The target was malonyl-[acyl-carrier protein] O-methyltransferase from Pseudomonadota: MTEAFYTDKTAVRAAFDKAATTYDAAAFLQREIAQRMGERLQYIRVQPERVLDAGCGTGYASAMLRERYPQSRLLELDLAPGMLRVARDQRSGLKALFDRRKPLQLCGDIEALPLATGSVDLIWSNLALQWCNTPDAAFKEFLRVLKPGGLLMFSTLGPDTLKELRAAFADVDGATHVNHFIDMHDLGDALVNSGFATPVMDMEYITLTYPELKPLLADLKGIGAQNATLGRRNGLMGKSTWQRMVASYERFRRDGELPATYEVVYGHAWKPETAPAQKRADGSQVIEFRPRGQA

The starting design was an 85-residue minibinder: MEKPFVHAELEISKSGRVKFKIVVVKDGKEYEIKLDALVKNKEELKEVLRIYSKIHLKSLKLIFNREELSFEEIVRELEEFIDKL

The two are predicted to dock like this:
């Protein structure tokens, strides 16, 4: 096992706390992916009493989750207290003062959830897992806090994310400037190995386009794609290296725009109703898929 | 104008693990769909394929300007193949 994927949580927290007070294209991507997660959720029959938004950011999924599950209580969890403050502050005015079901907030790490075992029915985790040191730790905690029969619903980034930028840097230097992301099939394996039932994984590409490279690079901090791995170099890019990288990236320009590709991985899986020893003894797992529309 | 090229791969393990990939290429644009699911039987496999085909077909129609795609044809052929297993 390589250790190249170990992420410095202190740097991750600082970057998100700073970003929480500004609008950028990363917020657009996160909302777009949340909608696409919602499209997948419409095919899944669940009636949760408690919903965890794990890695909630500025609360961009809160309105959708509350509309879909109006009888539920939403828990917003994020590592960055600045994100939670933005989410809270967006719920202002007289209507918010009388909202008896407004989200509860927790500051915490999805690899060590400040929640009791079997305390939630649905975990929604949009673009949070790519910040973890290992997805296995997060999956273990998700499984622990879910009630039997509970649902995990998530999105993360896959290895083709920012392939244009990787190619441009490969021509210039050997330094790691883009985070390393885990393949969809390996995430599926990790879910099964953690004890989840019936994982279903899919992926798609989302391409953002920019007139210039500089705004593209500025957005990477908010998306969690820039150099957050332990052992990365803390150097400024020299003028010569920058010019060569920009020149290399220009080969991708199409219709006046530079592309930035994001491989978005979606997944869902269930906590078993009871985890019989036979399930682990024979090593086989059964996918349980519950079509929408059952009363 | 070129018709879209569509390529599909389906891998099924004895454990019921299904890996599915479709690539659509037209006019230098490429869209890739991958699915990885553990299913109990043929009917669950077909249901997963139908659901995720609906999800991704919406995106494909937007990307390829609502031009007719052979994607639904491929899903139908895969269902016929699954029935023969």
């Amino acid at each position: 096992m390589t250790e190249a994927f170990y992420t410095d949580k202190t740097a991750v927290r600082a970057a998100f706390d700073k970003a929480a007070t500004t609008y950028d294209a990363a917020a657009f991507l996160q909302r777009e992916i949340a909608q696409r997660m919602g499209e997948r959720l419409q095919y899944i029959r669940v009636q949760p009493e408690r919903v965890l938004d794990a890695g909630c950011g500025t609360g961009y999924a809160s309105a959708m989750l509350r509309e879909r599950y109006p009888q539920s209580r939403l828990l917003e969890l994020d590592l960055a207290p600045g994100m939670l403050r933005v989410a809270r502050d967006q719920r202002s005015g007289l209507k918010a003062l009388f909202d008896r079901r407004k989200p509860l907030q927790l500051c915490g790490d999805i690899e060590a959830l400040p929640l009791a075992t079997g305390s939630v029915d649905l975990i929604w985790s949009n673009l949070a897992l790519q910040w973890c040191n290992t997805p296995d730790a997060a999956f273990k905690e998700f499984l622990r806090v879910l009630k039997p029969g509970g649902l995990l619903m998530f999105s993360t980034l896959g290895p083709d994310t920012l392939k244009e930028l990787r190619a441009a840097f490969a021509d210039v230097d050997g330094a790691t400037h883009v985070n390393h992301f885990i393949d969809m099939h390996d995430l599926g394996d990790a879910l099964v190995n953690s004890g989840f039932a019936t994982p279903v994984m899919d992926m798609e590409y989302i391409t953002l386009t920019y007139p210039e490279l500089k705004p593209l690079l500025a957005d990477l901090k908010g998306i969690g794609a820039q150099n957050a791995t332990l052992g990365r170099r803390n150097g400024l890019m020299g003028k010569s290296t920058w010019q060569r990288m920009v020149a290399s990236y220009e080969r991708f320009r199409r219709d006046g725009e530079l592309p930035a590709t994001y491989e978005v991985v979606y997944g869902h899986a269930w906590k078993p109703e009871t985890a019989p020893a036979q399930k682990r003894a024979d090593g086989s797992q059964v996918i349980e898929f519950r079509p929408r529309g059952q009363a | 104008m070129e018709k879209p090229f569509v390529h599909a791969e389906l891998e099924i393990s004895k454990s019921g693990r299904v890996k599915f990939k479709i690539v659509v290429v037209k006019d230098g644009k490429e869209y890739e769909i991958k699915l990885d699911a553990l299913v109990k039987n043929k009917e669950e496999l077909k249901e997963v394929l139908r659901i995720y085909s609906k999800i991704h077909l919406k995106s494909l129609k937007l990307i390829f300007n609502r031009e007719e795609l052979s994607f639904e044809e491929i899903v139908r052929e895969l269902e016929e193949f699954i029935d023969k297993l």

The site centred on a target strand spanning Val200 to Glu204, which paired with the binder's third strand. On one side, the binder's first helix lay against target Glu39, Arg40 and Tyr43; on the other, its second strand met target His185 and Asp189. All structures and binding effects came from computation, not experiment.

## Variant 1

Binder Leu38, a loop residue backbone-bonded to target Pro199, was swapped to Trp, and Tyr52, resting on target Val200 and Asp202, to Leu. The pair appeared to impair predicted binding severely. No reliable pose emerged, so contacts could not explain the loss.

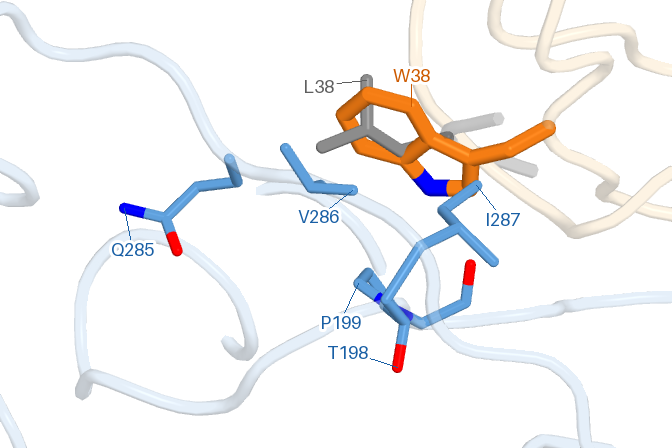
Leu38 to Trp, overlaid on the earlier pose near target Thr198 and Pro199, with the old side chain gray, the new orange and target residues blue. These views use one predicted model apiece and draw its polar contacts as dashes; the text counts only contacts that most of the models share.

## Variant 2

Binder Ile12, on the first strand without lasting target contact, became Lys. With this swap, the target was expected to be held more tightly, and it was carried forward. Lys12 made no lasting contact either, but the pose shifted, settling binder Arg17 against target Gly188 and Asp189, and binder Val48 against target Val200. The benefit was probably indirect.

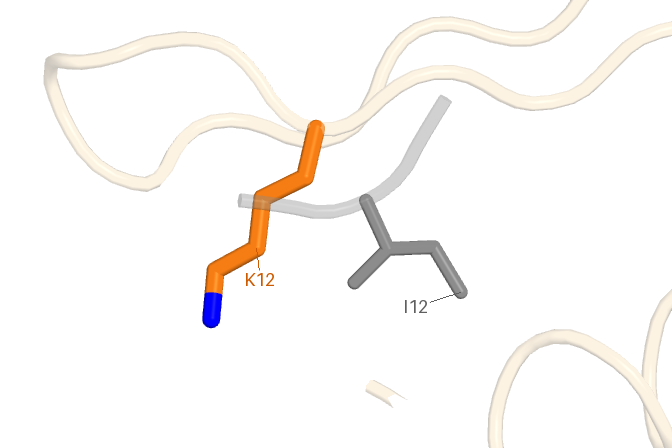
Ile12 to Lys, with no target residue near enough to draw.

## Variant 3

Binder Leu38, against target Pro199, became Phe, and Tyr52, against target Arg40, Val200 and Asp202, became Ser. This variant was predicted to bind far worse. Phe38 added target Gly188 and Val192, but Ser52 only grazed target Asp202, and binder Arg17 lost its packing. Removing the tyrosine ring, crowding Arg17, or both may have been responsible.

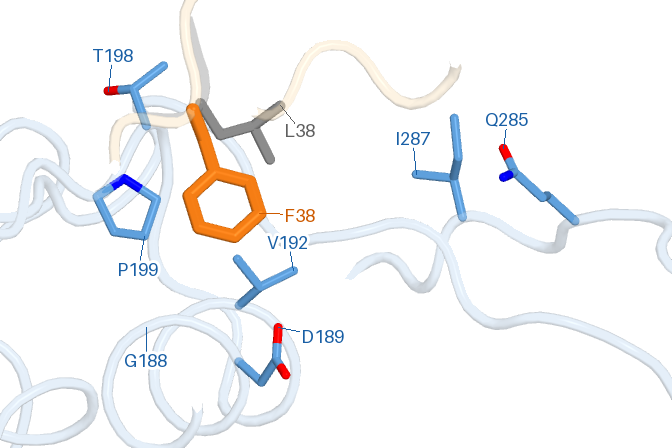
Leu38 to Phe, near target Gly188, Val192 and Pro199.

## Variant 4

Binder Lys34, which lay against target Met203 and bonded to its backbone, became Arg. The computed outcome was essentially unchanged stability, and Lys34 stayed. Arg34 kept both contacts and added a salt bridge to target Glu263, perhaps too exposed to water to contribute much.

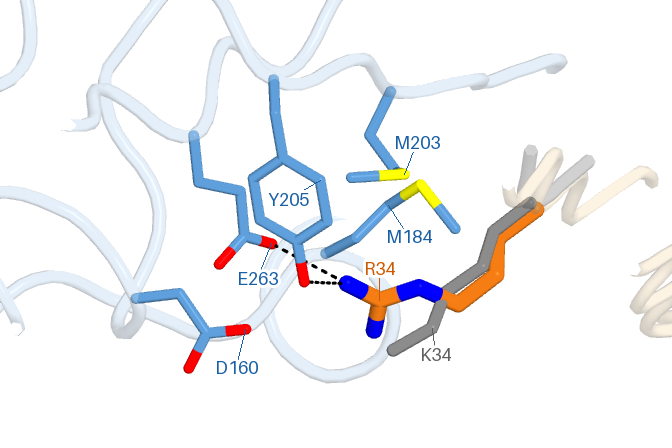
Lys34 to Arg, near target Met203 and Glu263.

## Variant 5

In the binder's first helix, Ile51, touching target Tyr43, became Phe, and Ile55, touching target Arg40 and Tyr43, became Ser. According to the prediction, the binder became far worse at holding the target. Phe51 additionally reached target Ile44 and His268, whereas Ser55 lost Tyr43. Reduced hydrophobic cover there was a plausible cause, though neither swap was tested alone.

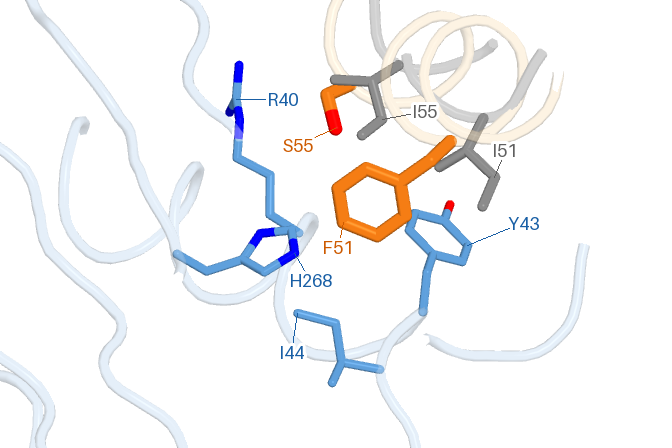
Ile51 to Phe and Ile55 to Ser, near target Arg40, Tyr43, Ile44 and His268.

## Variant 6

Binder Arg17, which bonded to the backbone of target His185 and formed a salt bridge with Asp189, became Tyr; binder Lys54, grazing target Tyr43, became Phe. The swaps appeared to weaken modelled binding. Tyr17 bonded to the backbone of target Gly188, and Phe54 leaned on target Tyr43, but these gains probably could not replace the lost charge pair.

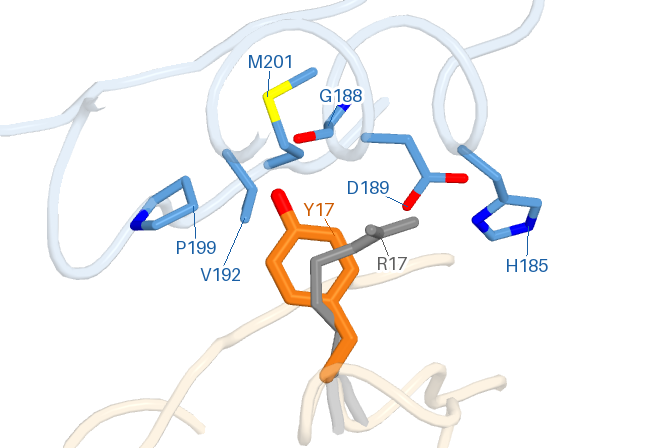
Arg17 to Tyr, near target His185, Gly188 and Asp189.

## Variant 7

In the binder's loops, Ser15, without a stable target partner, became His, and Leu38, against target Pro199, became Arg. Were these swaps adopted, the target would be held more weakly, the prediction indicated. His15 brushed target Asp282, and Arg38 formed a salt bridge with target Asp189 while binder Arg17 lost its packing there, suggesting that the two arginines competed.

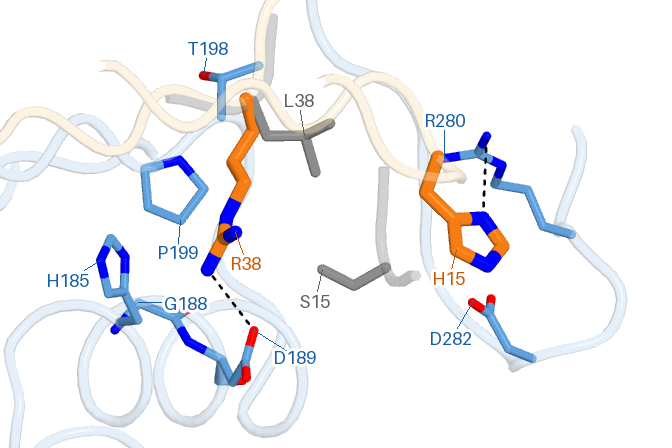
Leu38 to Arg and Ser15 to His, near target Asp189, Pro199 and Asp282.

## Variant 8

Binder Glu32, on the third strand and lightly touching target Met203 and Tyr205, became Arg. Predicted binding was about the same, and the swap was not kept. Arg32 only brushed Met203, so charge seemed to matter little at this peripheral position.

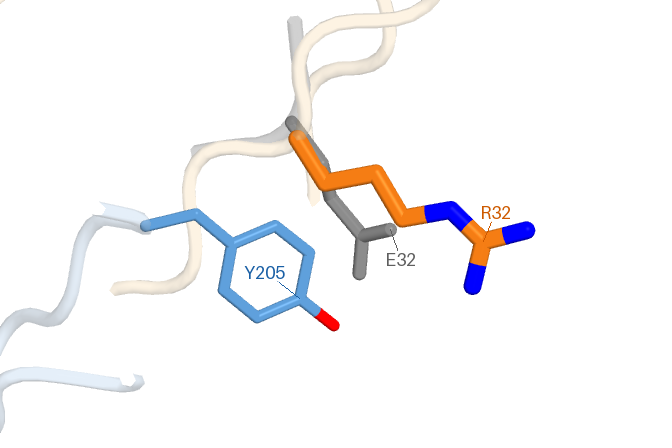
Glu32 to Arg, near target Tyr205.

## Variant 9

Binder Leu62 and Glu77, in the first and second helices and without persistent target contacts, both became Lys. The computed outcome was a more stable complex, and both swaps joined Lys12 in the best design so far. Neither lysine engaged the target, so the contacts left the gain unexplained.

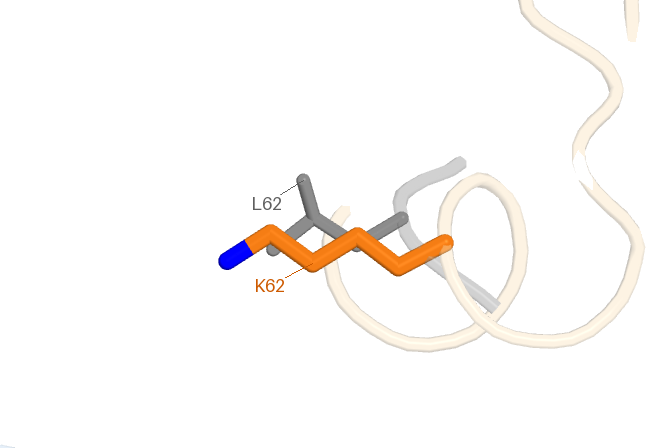
Leu62 to Lys, with no target residue within drawing range.

## Variant 10

Binder Ala8, on the first strand, became Ile, and Ile63, in the first helix, became Gly; neither had held a target contact. According to the prediction, the binder's hold worsened. Both positions stayed off the interface, although binder Leu35 gained packing against target Asp202. Added bulk or a helix-weakening glycine may have disturbed the binder's fold.

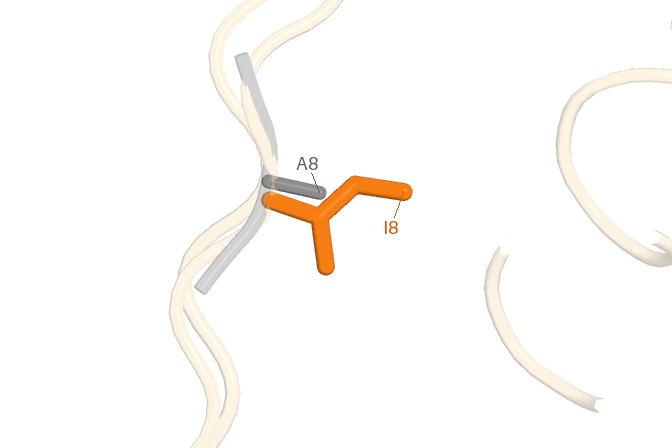
Ala8 to Ile, with the old binder overlaid on the new pose and no target residue nearby.

## Variant 11

Binder Ile55, against target Arg40 and Tyr43, and binder Lys58, salt-bridged to target Glu39, both became Phe. This appeared to impair predicted binding. Phe55 extended its packing to Glu39, but Phe58 lost touch with the target. The acidic side chain probably suited a lysine partner better than an aromatic neighbour.

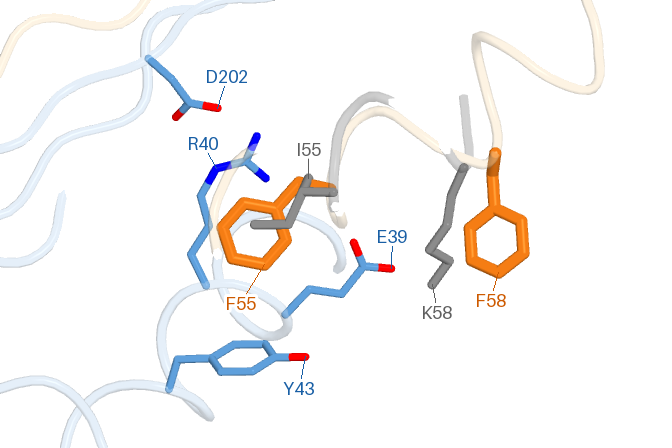
Ile55 to Phe and Lys58 to Phe, near target Glu39, Arg40 and Tyr43.

## Variant 12

Binder Lys19, resting on target His185, became Thr, and Glu47, grazing target Arg292, became Ser. With these swaps, a weaker hold on the target was expected. Thr19 still met His185, and Ser47 lost only a marginal contact, so the interface offered no clear explanation.

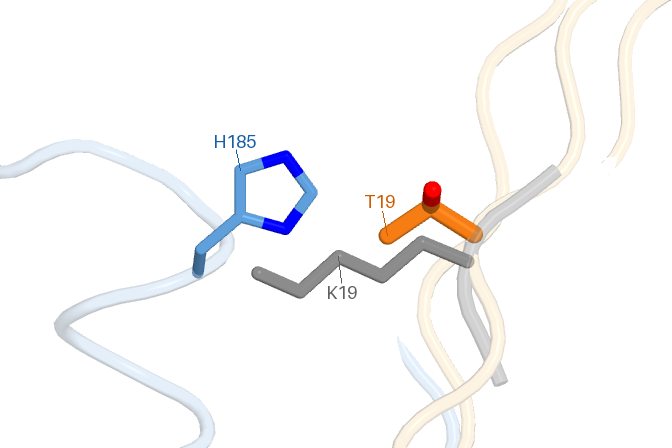
Lys19 to Thr, beside target His185.

## Variant 13

Binder Arg17, engaging target His185, Gly188 and Asp189, became Asn, and His56, hydrogen-bonded to target Asp202, became Phe. This variant was predicted to bind worse. Neither replacement maintained target contact, probably because Asn was too short and Phe lacked a side-chain hydrogen-bond donor.

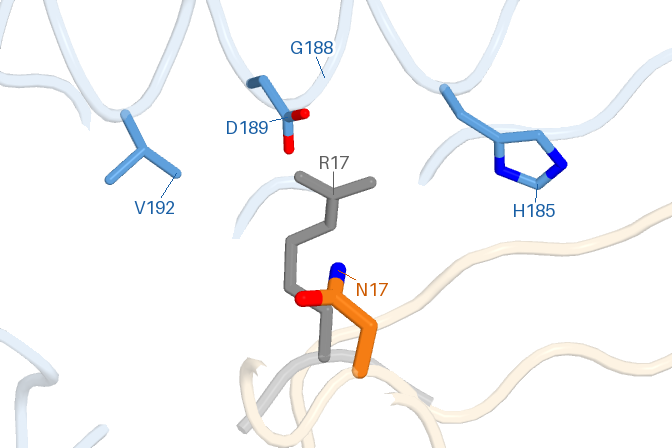
Arg17 to Asn, near target His185, Gly188 and Asp189.

## Variant 14

Binder Leu35, skimming the target strand, became Trp, and Asp36, bonded to target His185 and the Met201 backbone, became His. The modelled outcome was a less stable complex. His36 preserved those bonds and Trp35 lay against target Asp202, but binder Arg17 lost its packing on target Gly188. The larger side chains may have disturbed the fit.

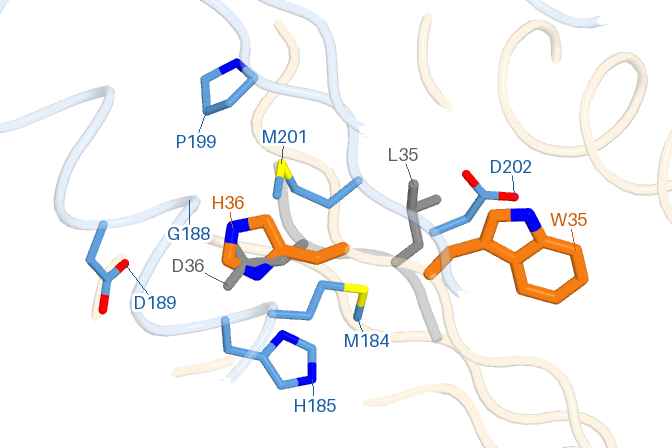
Asp36 to His and Leu35 to Trp, near target His185, Met201 and Asp202.

## Variant 15

Binder Arg17, the partner of target Asp189, became Ser, and Ile55, covering target Arg40 and Tyr43, became Ala. According to the prediction, the binder held the target far less well. Ser17 disengaged, Ala55 retained only Arg40, and binder Lys62 approached the like-charged target Arg36. Weakening both flanks at once may explain the size of the loss.

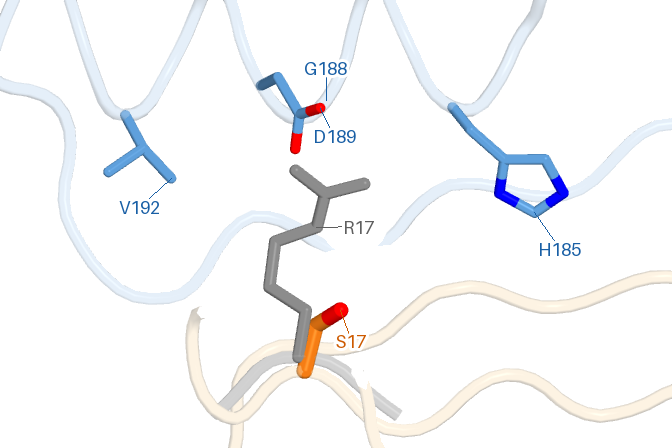
Arg17 to Ser, near target His185 and Asp189.

## Variant 16

Binder Asp36 and Leu38, backbone-bonded to target Met201 and Pro199, became Pro and Ile, respectively. The swaps appeared to damage predicted binding greatly, and no dependable pose was obtained. Proline lacks a backbone amide hydrogen and may have broken the strand pairing, although its effect was not isolated.

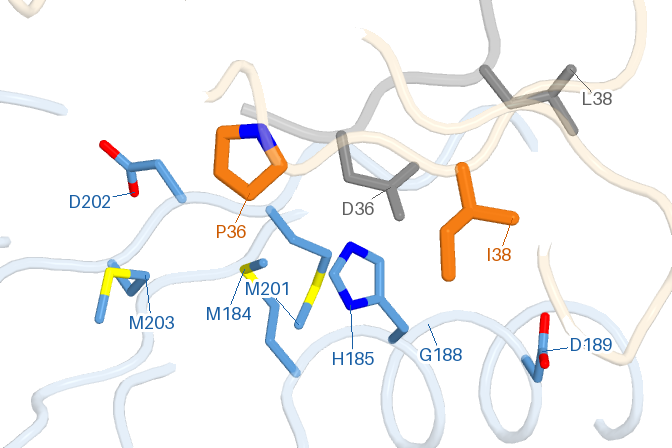
Asp36 to Pro and Leu38 to Ile, near target His185 and Met201.

## Variant 17

Binder Arg17, contacting target His185, Gly188 and Asp189, was swapped alone to Gln. Were this adopted, the target would be expected to be held more weakly. Gln17 kept only the Gly188 packing, and a new hydrogen bond from binder Ser15 to target Asp189 did not compensate. Arginine's reach and positive charge therefore seemed important.

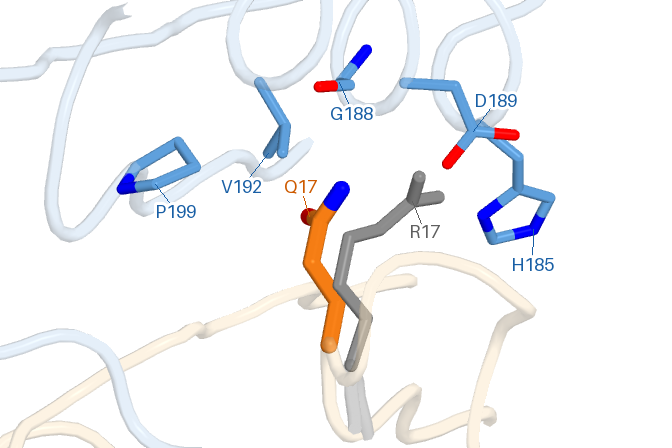
Arg17 to Gln, near target His185, Gly188 and Asp189.

## The final design and the target's preferences

The best design overall carried Ile12 to Lys, Leu62 to Lys and Glu77 to Lys, and was predicted to bind far better than the start: MEKPFVHAELEKSKSGRVKFKIVVVKDGKEYEIKLDALVKNKEELKEVLRIYSKIHLKSLKKIFNREELSFEEIVRKLEEFIDKL

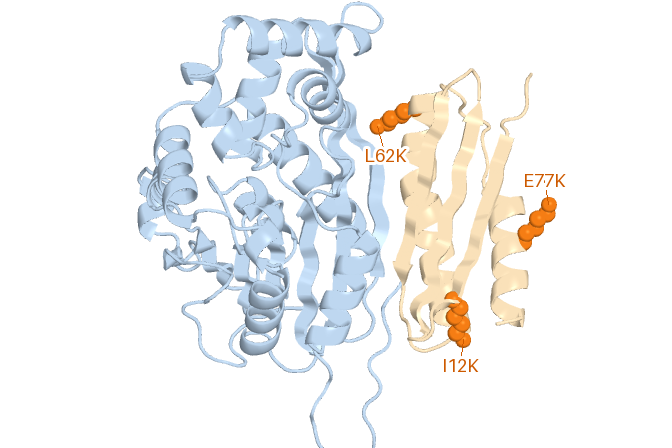
The final complex, with the target pale blue, the binder pale orange and the changed side chains as orange spheres.

The predictions favored a binder that paired its backbone at positions 34, 36 and 38 with target Met203, Met201 and Pro199. Binder position 34 accepted Lys or Arg, while Asp36 and Leu38 were best retained. On one flank, they favored the long, cationic binder Arg17 against target Asp189, with binder Lys19 beside target His185. On the other, they favored hydrophobic packing by binder Val48, Ile51, Tyr52 and Ile55 across target Val200, Arg40 and Tyr43, bordered by a hydrogen bond from binder His56 to target Asp202 and a salt bridge from binder Lys58 to target Glu39.

The predictions disfavored replacing binder Arg17 and, on the evidence of paired swaps only, shrinking Tyr52 or Ile55, enlarging Leu38, or placing proline in the pairing strand or glycine in the first helix. Extra contacts did not by themselves improve predicted binding; the gains came from lysines introduced outside the interface, with the contacting residues left intact.